Side-chain changes in a minibinder against a carboxymuconolactone decarboxylase-like protein

The target was a carboxymuconolactone decarboxylase-like domain-containing protein from Alphaproteobacteria.

Target sequence: MTSEALHTDTYARGKALSEQVNPGMEEALQARYDALVPGLSRTIVDVAYGQFYTRGTVDEKTRLLATVAALAALGGQTRPQLKVNVASARAVGATREEISEIIFQMALYGGLPSMINALNAAIEVFEAEEAADG

Starting binder: MSERFRYFFANFDPNSPEHRALLREARRQIVLKLLEMAAENGDDEEAEYFLMGKEGDPDVEAAYERGLRKRRRRARR

The two are predicted to dock like this:
Amino acid sequence: MTSEALHTDTYARGKALSEQVNPGMEEALQARYDALVPGLSRTIVDVAYGQFYTRGTVDEKTRLLATVAALAALGGQTRPQLKVNVASARAVGATREEISEIIFQMALYGGLPSMINALNAAIEVFEAEEAADG
Amino acid sequence: MSERFRYFFANFDPNSPEHRALLREARRQIVLKLLEMAAENGDDEEAEYFLMGKEGDPDVEAAYERGLRKRRRRARR
Repeated sequence: MTSEALHTDTYARGKALSEQVNPGMEEALQARYDALVPGLSRTIVDVAYGQFYTRGTVDEKTRLLATVAALAALGGQTRPQLKVNVASARAVGATREEISEIIFQMALYGGLPSMINALNAAIEVFEAEEAADG
Repeated sequence: MSERFRYFFANFDPNSPEHRALLREARRQIVLKLLEMAAENGDDEEAEYFLMGKEGDPDVEAAYERGLRKRRRRARR
């Protein structure tokens, strides 16, 4: 994608992706945060989704695994975000073994307690998969 | 879904609209179960995260209510 194309219609691209993966997210962010931080909801859709996640240089599985790694290394405040991204990585073909190995290696960057917390969050996703399967 | 789900993920084609739709639905079902679990465990912050933007969706409300019912039953024992 050219430099010009990367910065054209970024909100439309971001809204399309955000509605595909998390319908209603912009409206929820607007209702909760925009009175305190004007433009927060639109900025997240326009920038994070329209300018970061839609660049196309890496495939979606690779990007999601990188996101899981980053959230695992950040530690405790990202637990539900980590769970959603583990579920998304599973949905695009990442195996439980791949996810668990990546989380394990993040102990080098975020420490053993952060890695264990992240691995426990991933285990909850795997348990949810089994329960949803019936 | 255990064997079909594992086989499908092993053969995922990112260029197939059908595969992408099946994975969105699979992810949706997993998130609904995570919401139910958060409600059952009384993890209000996590439940609120999964509810955000999805209030009024019958499946989301049902998952949340199932979790609350399980929590109430456990509290009575």

All structures and binding effects here were computed rather than measured, and could be mistaken.

The first round put E46Y and Y49W into the starting binder, the initial template, and predicted affinity fell sharply. In binder helix 3, Glu46 had formed a salt bridge with target Lys83, while Tyr49 had rested on target Pro80 and Gln81. The variant could not be placed reliably, perhaps because of the lost charge or the added bulk.

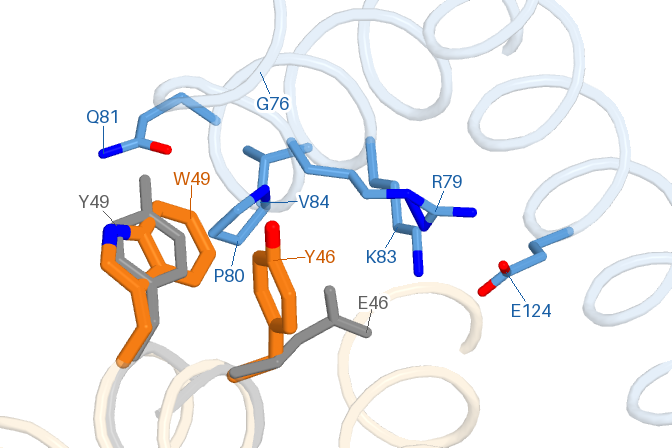
E46Y and Y49W, overlaid on the template's pose near target Pro80, Gln81 and Lys83, with old side chains gray, new ones orange and target residues blue. Only one of the repeated predictions is pictured each time, with dashes for its possible hydrogen bonds; a bond that most other predictions lack is treated as absent in the text.

Taken together, E46F and Y49I appeared strongly to disfavor binding in the prediction. Again no dependable pose emerged. Position 49 had now been both enlarged and shrunk, making the shared loss of the binder's Glu46 a suspect, though neither round isolated it.

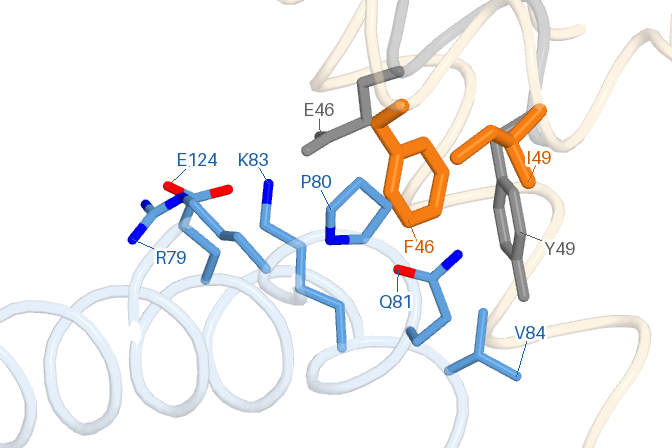
E46F and Y49I near target Pro80, Gln81 and Lys83.

Swapped into the template, K54Y left predicted binding about the same and was not kept. Lys54, in binder helix 3, had hydrogen-bonded to target Asn22 and the backbone of Pro23. Tyrosine only grazed that loop, suggesting that those bonds contributed little.

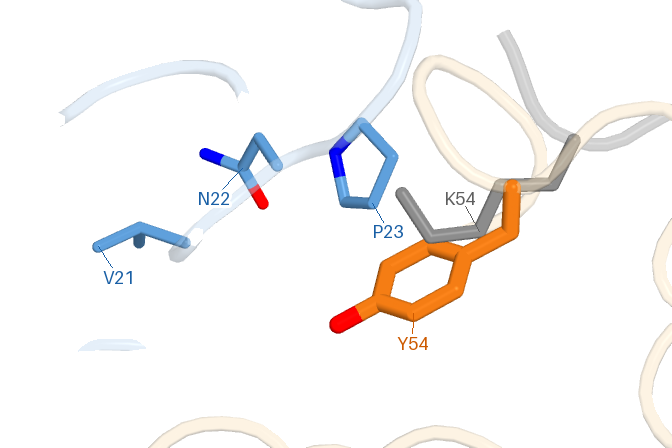
K54Y beside target Val21, Asn22 and Pro23.

With A26F, predicted affinity improved. Ala26, in binder helix 2, had made no lasting contact, whereas phenylalanine reached target Arg90, Ala91 and Glu129. Charged side chains have nonpolar stems, and the ring probably gained by covering these along with the alanine. This variant became the template.

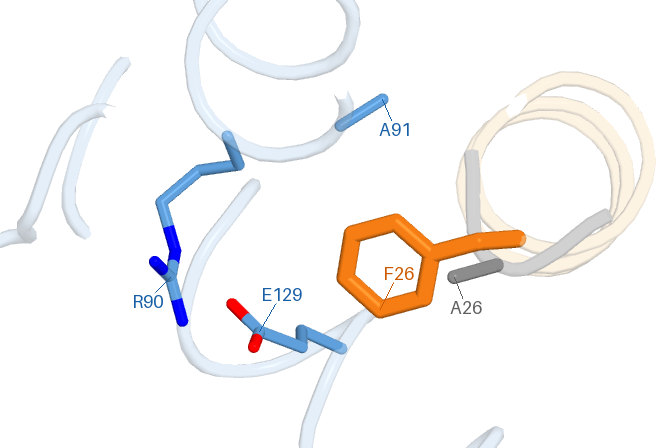
A26F with target Arg90, Ala91 and Glu129.

On its own, R27Q appeared to disfavor binding in the model. Arg27, in binder helix 2, had lain against target Ala87 and Ser88 and hydrogen-bonded to the serine. Glutamine kept that bond but shifted its packing to target Ala91, while binder Phe26 lost target Arg90 and Ala91. The bond alone seemed insufficient, and arginine stayed.

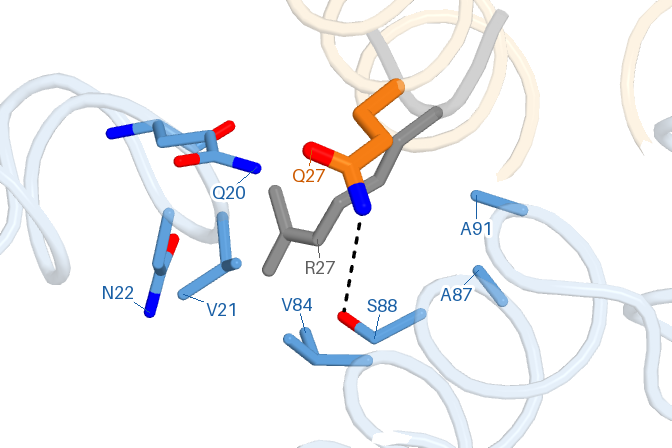
R27Q near target Ala87, Ser88 and Ala91.

Introducing I30V and E46R severely impaired predicted binding, leaving no trustworthy pose. Ile30, in binder helix 2, had touched target Ala87 and Glu129. Valine removed just one carbon, whereas arginine put a positive charge where the binder faced target Lys83, so repulsion was the likelier cause.

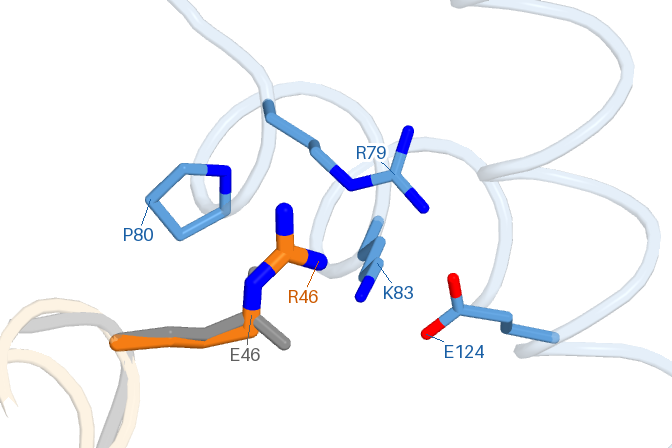
E46R, overlaid on the template's pose near target Arg79, Lys83 and Glu124.

For R27I with L34S, computed affinity dropped steeply, and the binder found no clear placement. Isoleucine could not reproduce the hydrogen bond to target Ser88. Serine offered little to replace Leu34, which had reached from binder helix 2 to target Lys83, Val125 and Ala128. Either loss could have mattered.

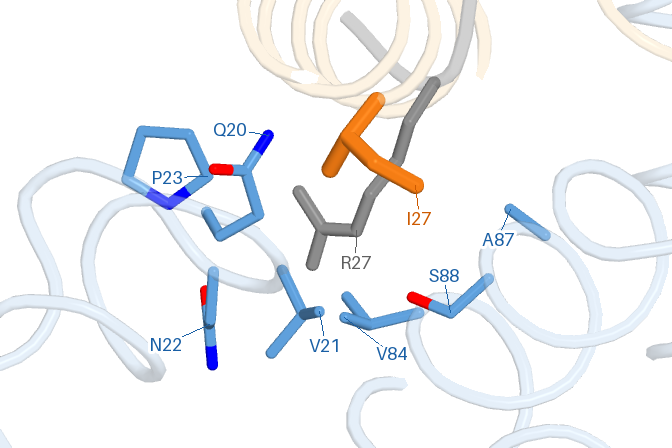
R27I near target Val21, Ala87 and Ser88.

As a pair, L23Q and G53M were predicted to favor binding strongly, and both entered the template. In binder helix 2, Gln23 retained leucine's contacts with target Ala91 and Val92 and added a hydrogen bond to target Glu60. In helix 3, Met53 reached target Val84, supplying hydrophobic packing that glycine could not. Binder Glu46 also gained a salt bridge to target Arg79. The credit could not be divided between the changes.

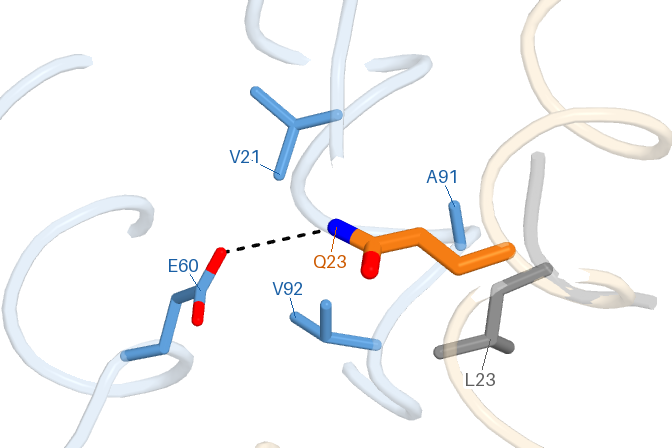
L23Q with target Glu60, Ala91 and Val92.

Placed in this template, F26W and Q29M weakened modelled binding and were dropped. Tryptophan kept target Ala91 and Glu129 but lost Arg90, so the larger ring may have fitted less well. Binder Gln29 had only brushed target Ala132, and methionine found no stable partner.

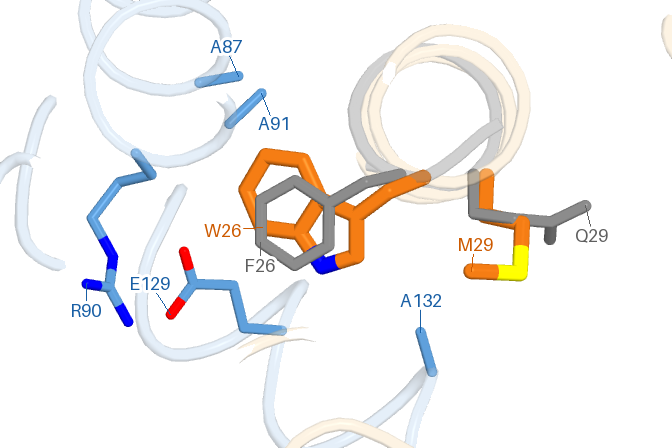
F26W and Q29M near target Arg90, Ala91, Glu129 and Ala132.

Predicted affinity for L34K was badly compromised, and no reliable pose remained. This single change put a charge where leucine had nestled against target Val125, Ala128 and Lys83. Burying it beside another lysine would probably be costly, which also made the earlier polar serine look suspect.

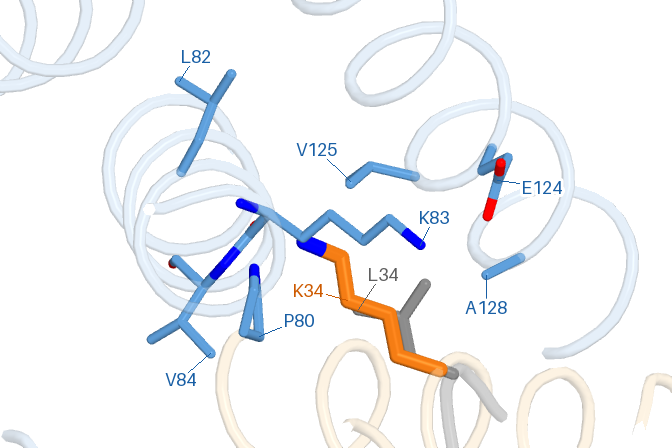
L34K, overlaid on the template's pose near target Lys83, Val125 and Ala128.

Together, F8L and F12Y appeared to disfavor computed binding. Phe8, in binder helix 1, had touched target Ala91, and Phe12, in the following loop, had covered target Val92. Leucine made no steady contact and tyrosine merely skimmed target Glu60, so lost hydrophobic packing was a plausible explanation.

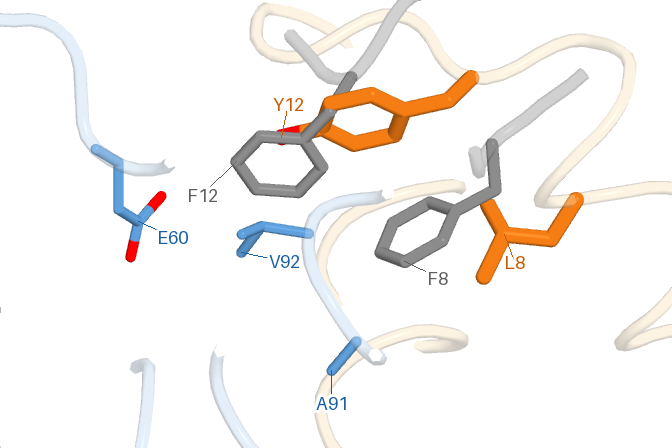
F8L and F12Y near target Glu60, Ala91 and Val92.

Swapping in Q23N and E46D made little difference to predicted binding, so the template stood. Binder Asn23 gave up target Glu60 and Val92 but hydrogen-bonded to the backbone of target Ala91. The shorter Asp46 lost the bridge to target Arg79 yet held Lys83, suggesting that charge mattered more than length.

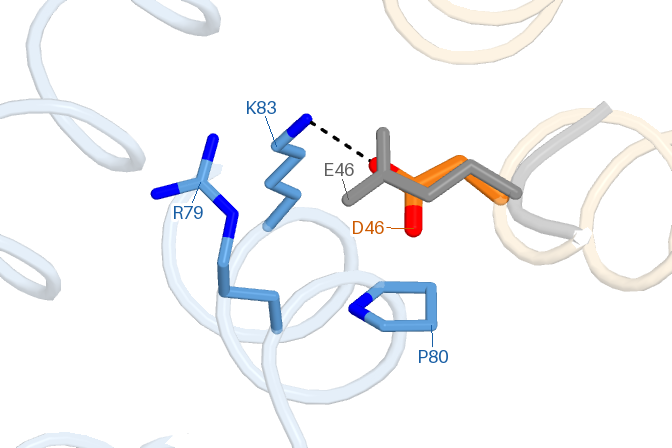
E46D beside target Arg79, Pro80 and Lys83.

With E46D and E48Y, expected affinity was essentially unaltered, and neither was kept. Aspartate again paired with target Lys83. Glu48, in binder helix 3, had formed a salt bridge with target Arg32, whereas tyrosine had no consistent contact. That bridge seemed dispensable here.

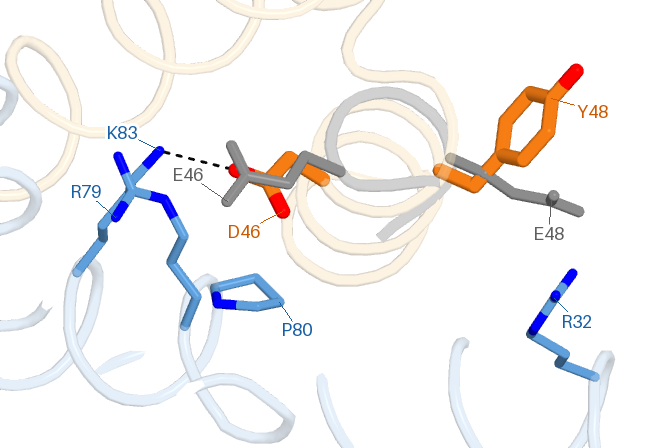
E46D and E48Y with target Arg32, Arg79 and Lys83.

In combination, I30A and E46I were predicted to disfavor binding heavily, and the complex could not be modelled with confidence. Alanine removed much of the side chain that had met target Ala87 and Glu129, and isoleucine could not pair with target Arg79 or Lys83. Both may have contributed.

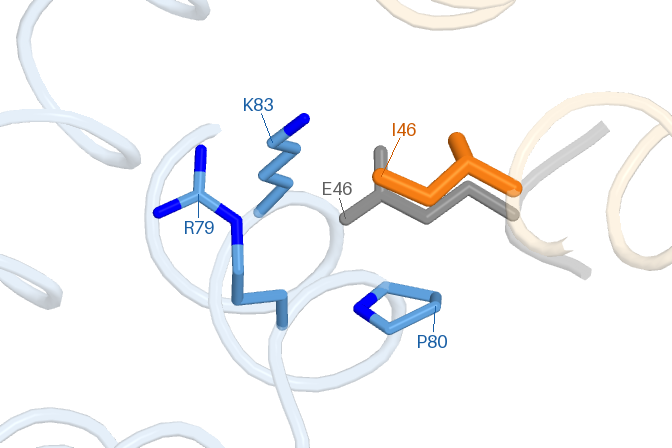
E46I near target Arg79, Pro80 and Lys83.

Added to the template, P14Q did not appreciably alter predicted binding and was left out. In this binder loop, proline had scarcely met target Glu60 and glutamine scarcely met target Val92, consistent with a peripheral position.

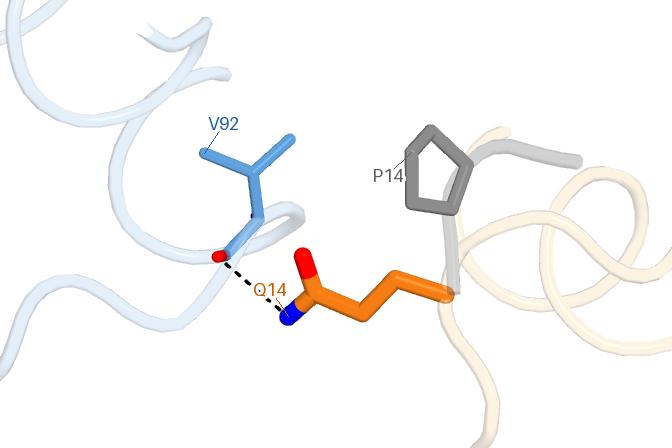
P14Q near target Val92, with the old binder overlaid on the new pose.

Modelled affinity for R24Y with V31K declined. In binder helix 2, Arg24 had contacted target Gln20, Val21 and Pro23, of which tyrosine kept only Pro23. Val31 had hardly reached target Val84, while lysine leaned on it and hydrogen-bonded to target Asn22 and the Val21 backbone. The pose shifted, and the new bonds apparently did not repay the losses.

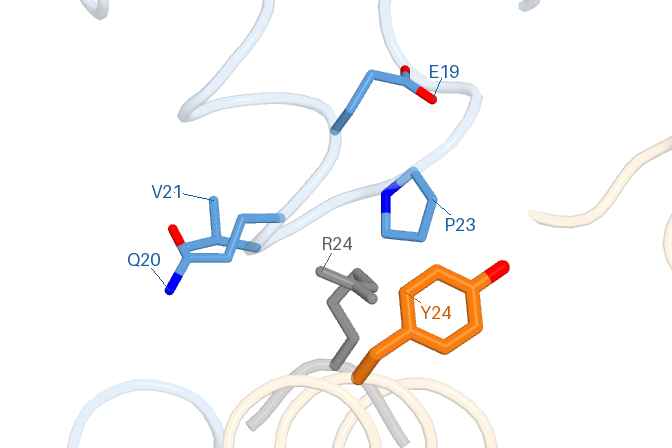
R24Y beside target Gln20, Val21 and Pro23.

Taken together, R20F and R27P appeared greatly to disfavor binding in the prediction. Binder position 20 lost a hydrogen bond to target Gln20 and a salt bridge to target Glu60. Position 27 lost its bonds to target Asn22 and Ser88, touching Ala91 instead. Proline, which lacks a backbone amide hydrogen, may also have strained helix 2.

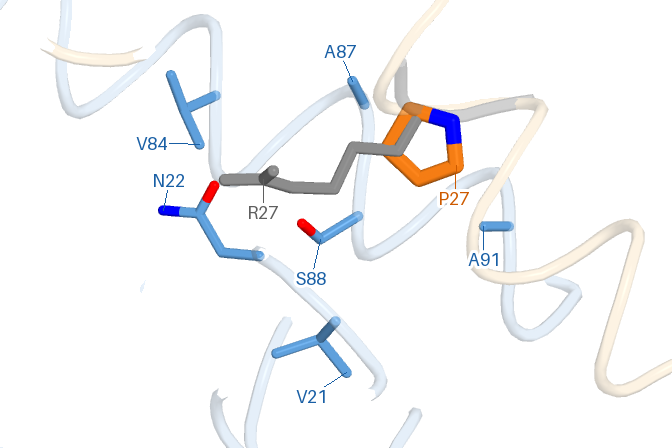
R27P near target Asn22, Ser88 and Ala91.

Put into the template, Q23A and E55A boosted predicted binding and were carried forward. Binder Ala23 kept only target Ala91. In the loop after helix 3, Glu55 had made only glancing contacts, but Ala55 lay against target Gly24 and formed a backbone-to-backbone hydrogen bond with target Pro23. Closer seating of this loop may have helped, and the bond from Gln23 to target Glu60 seemed unnecessary.

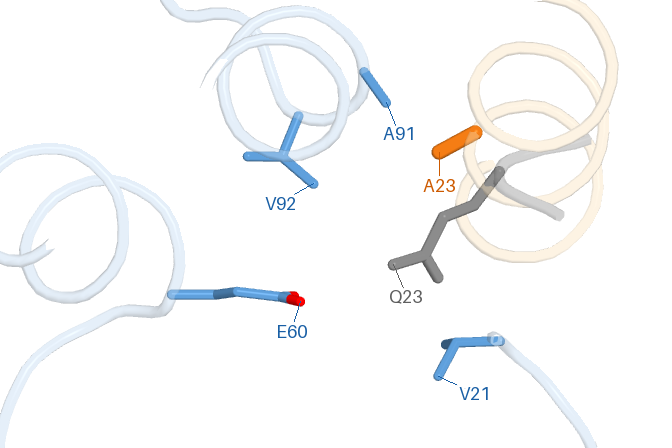
Q23A with target Glu60, Ala91 and Val92.

For F9L with I30V, predicted affinity improved, and both were kept. In binder helix 1, Leu9 held target Arg90 but lost Ala91 and Gly93, while Val30 held target Ala87 and Glu129 but lost Ala128. These local losses did not explain the gain. Smaller side chains may have let the binder's N terminus settle, since Met1 and Ser2 gained backbone hydrogen bonds to target Glu130 and Ala132. Valine's acceptance here also pointed toward E46R as the trouble in their earlier pairing.

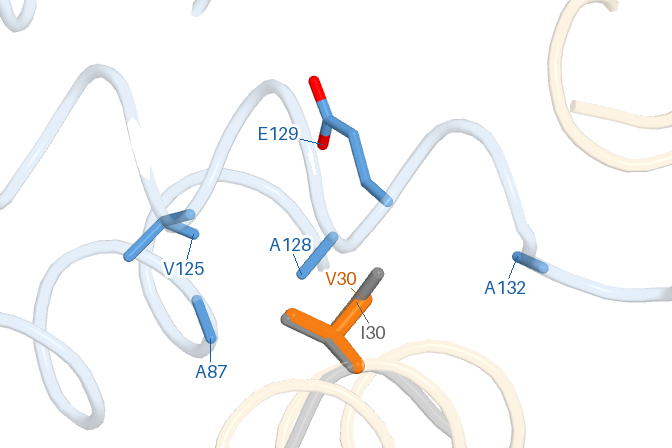
I30V near target Ala87, Ala128 and Glu129.

That variant was the best overall, with predicted binding far better than the start and a confidently modelled interface. It differed from the starting binder by F9L, L23A, A26F, I30V, G53M and E55A.

Final binder: MSERFRYFLANFDPNSPEHRALAREFRRQVVLKLLEMAAENGDDEEAEYFLMMKAGDPDVEAAYERGLRKRRRRARR

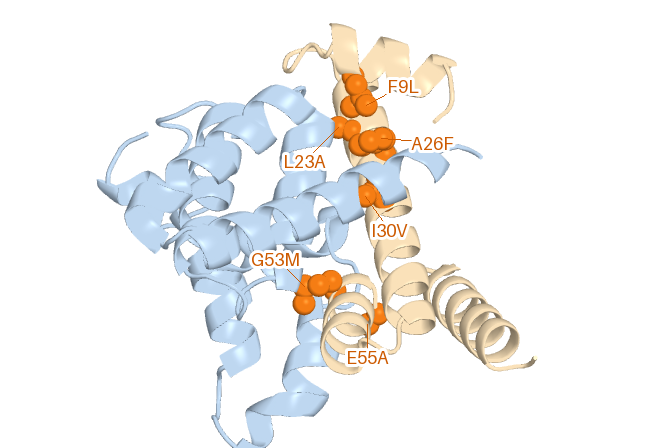
The final complex, with the target pale blue, the binder pale orange and side chains that differ from the start as orange spheres.

The predictions favored a binder whose helix 2 offered phenylalanine at 26 to target Arg90, Ala91 and Glu129, arginine at 27 to target Asn22 and Ser88, and leucine at 34 to target Lys83, Val125 and Ala128. On helix 3, they favored an acid at 46 facing target Lys83 and Arg79, with binder Tyr49 and Phe50 covering target Pro80 and Val84 in the final model. Leucine at 9, valine at 30, methionine at 53 and alanines at 23 and 55 also suited the binder, though each was tested only in a pair.

The clearest things to avoid in the binder were lysine at 34 and glutamine at 27. Paired changes also argued against removing the acid at 46, putting isoleucine or proline at 27, enlarging the ring at 26, or replacing both Phe8 and Phe12.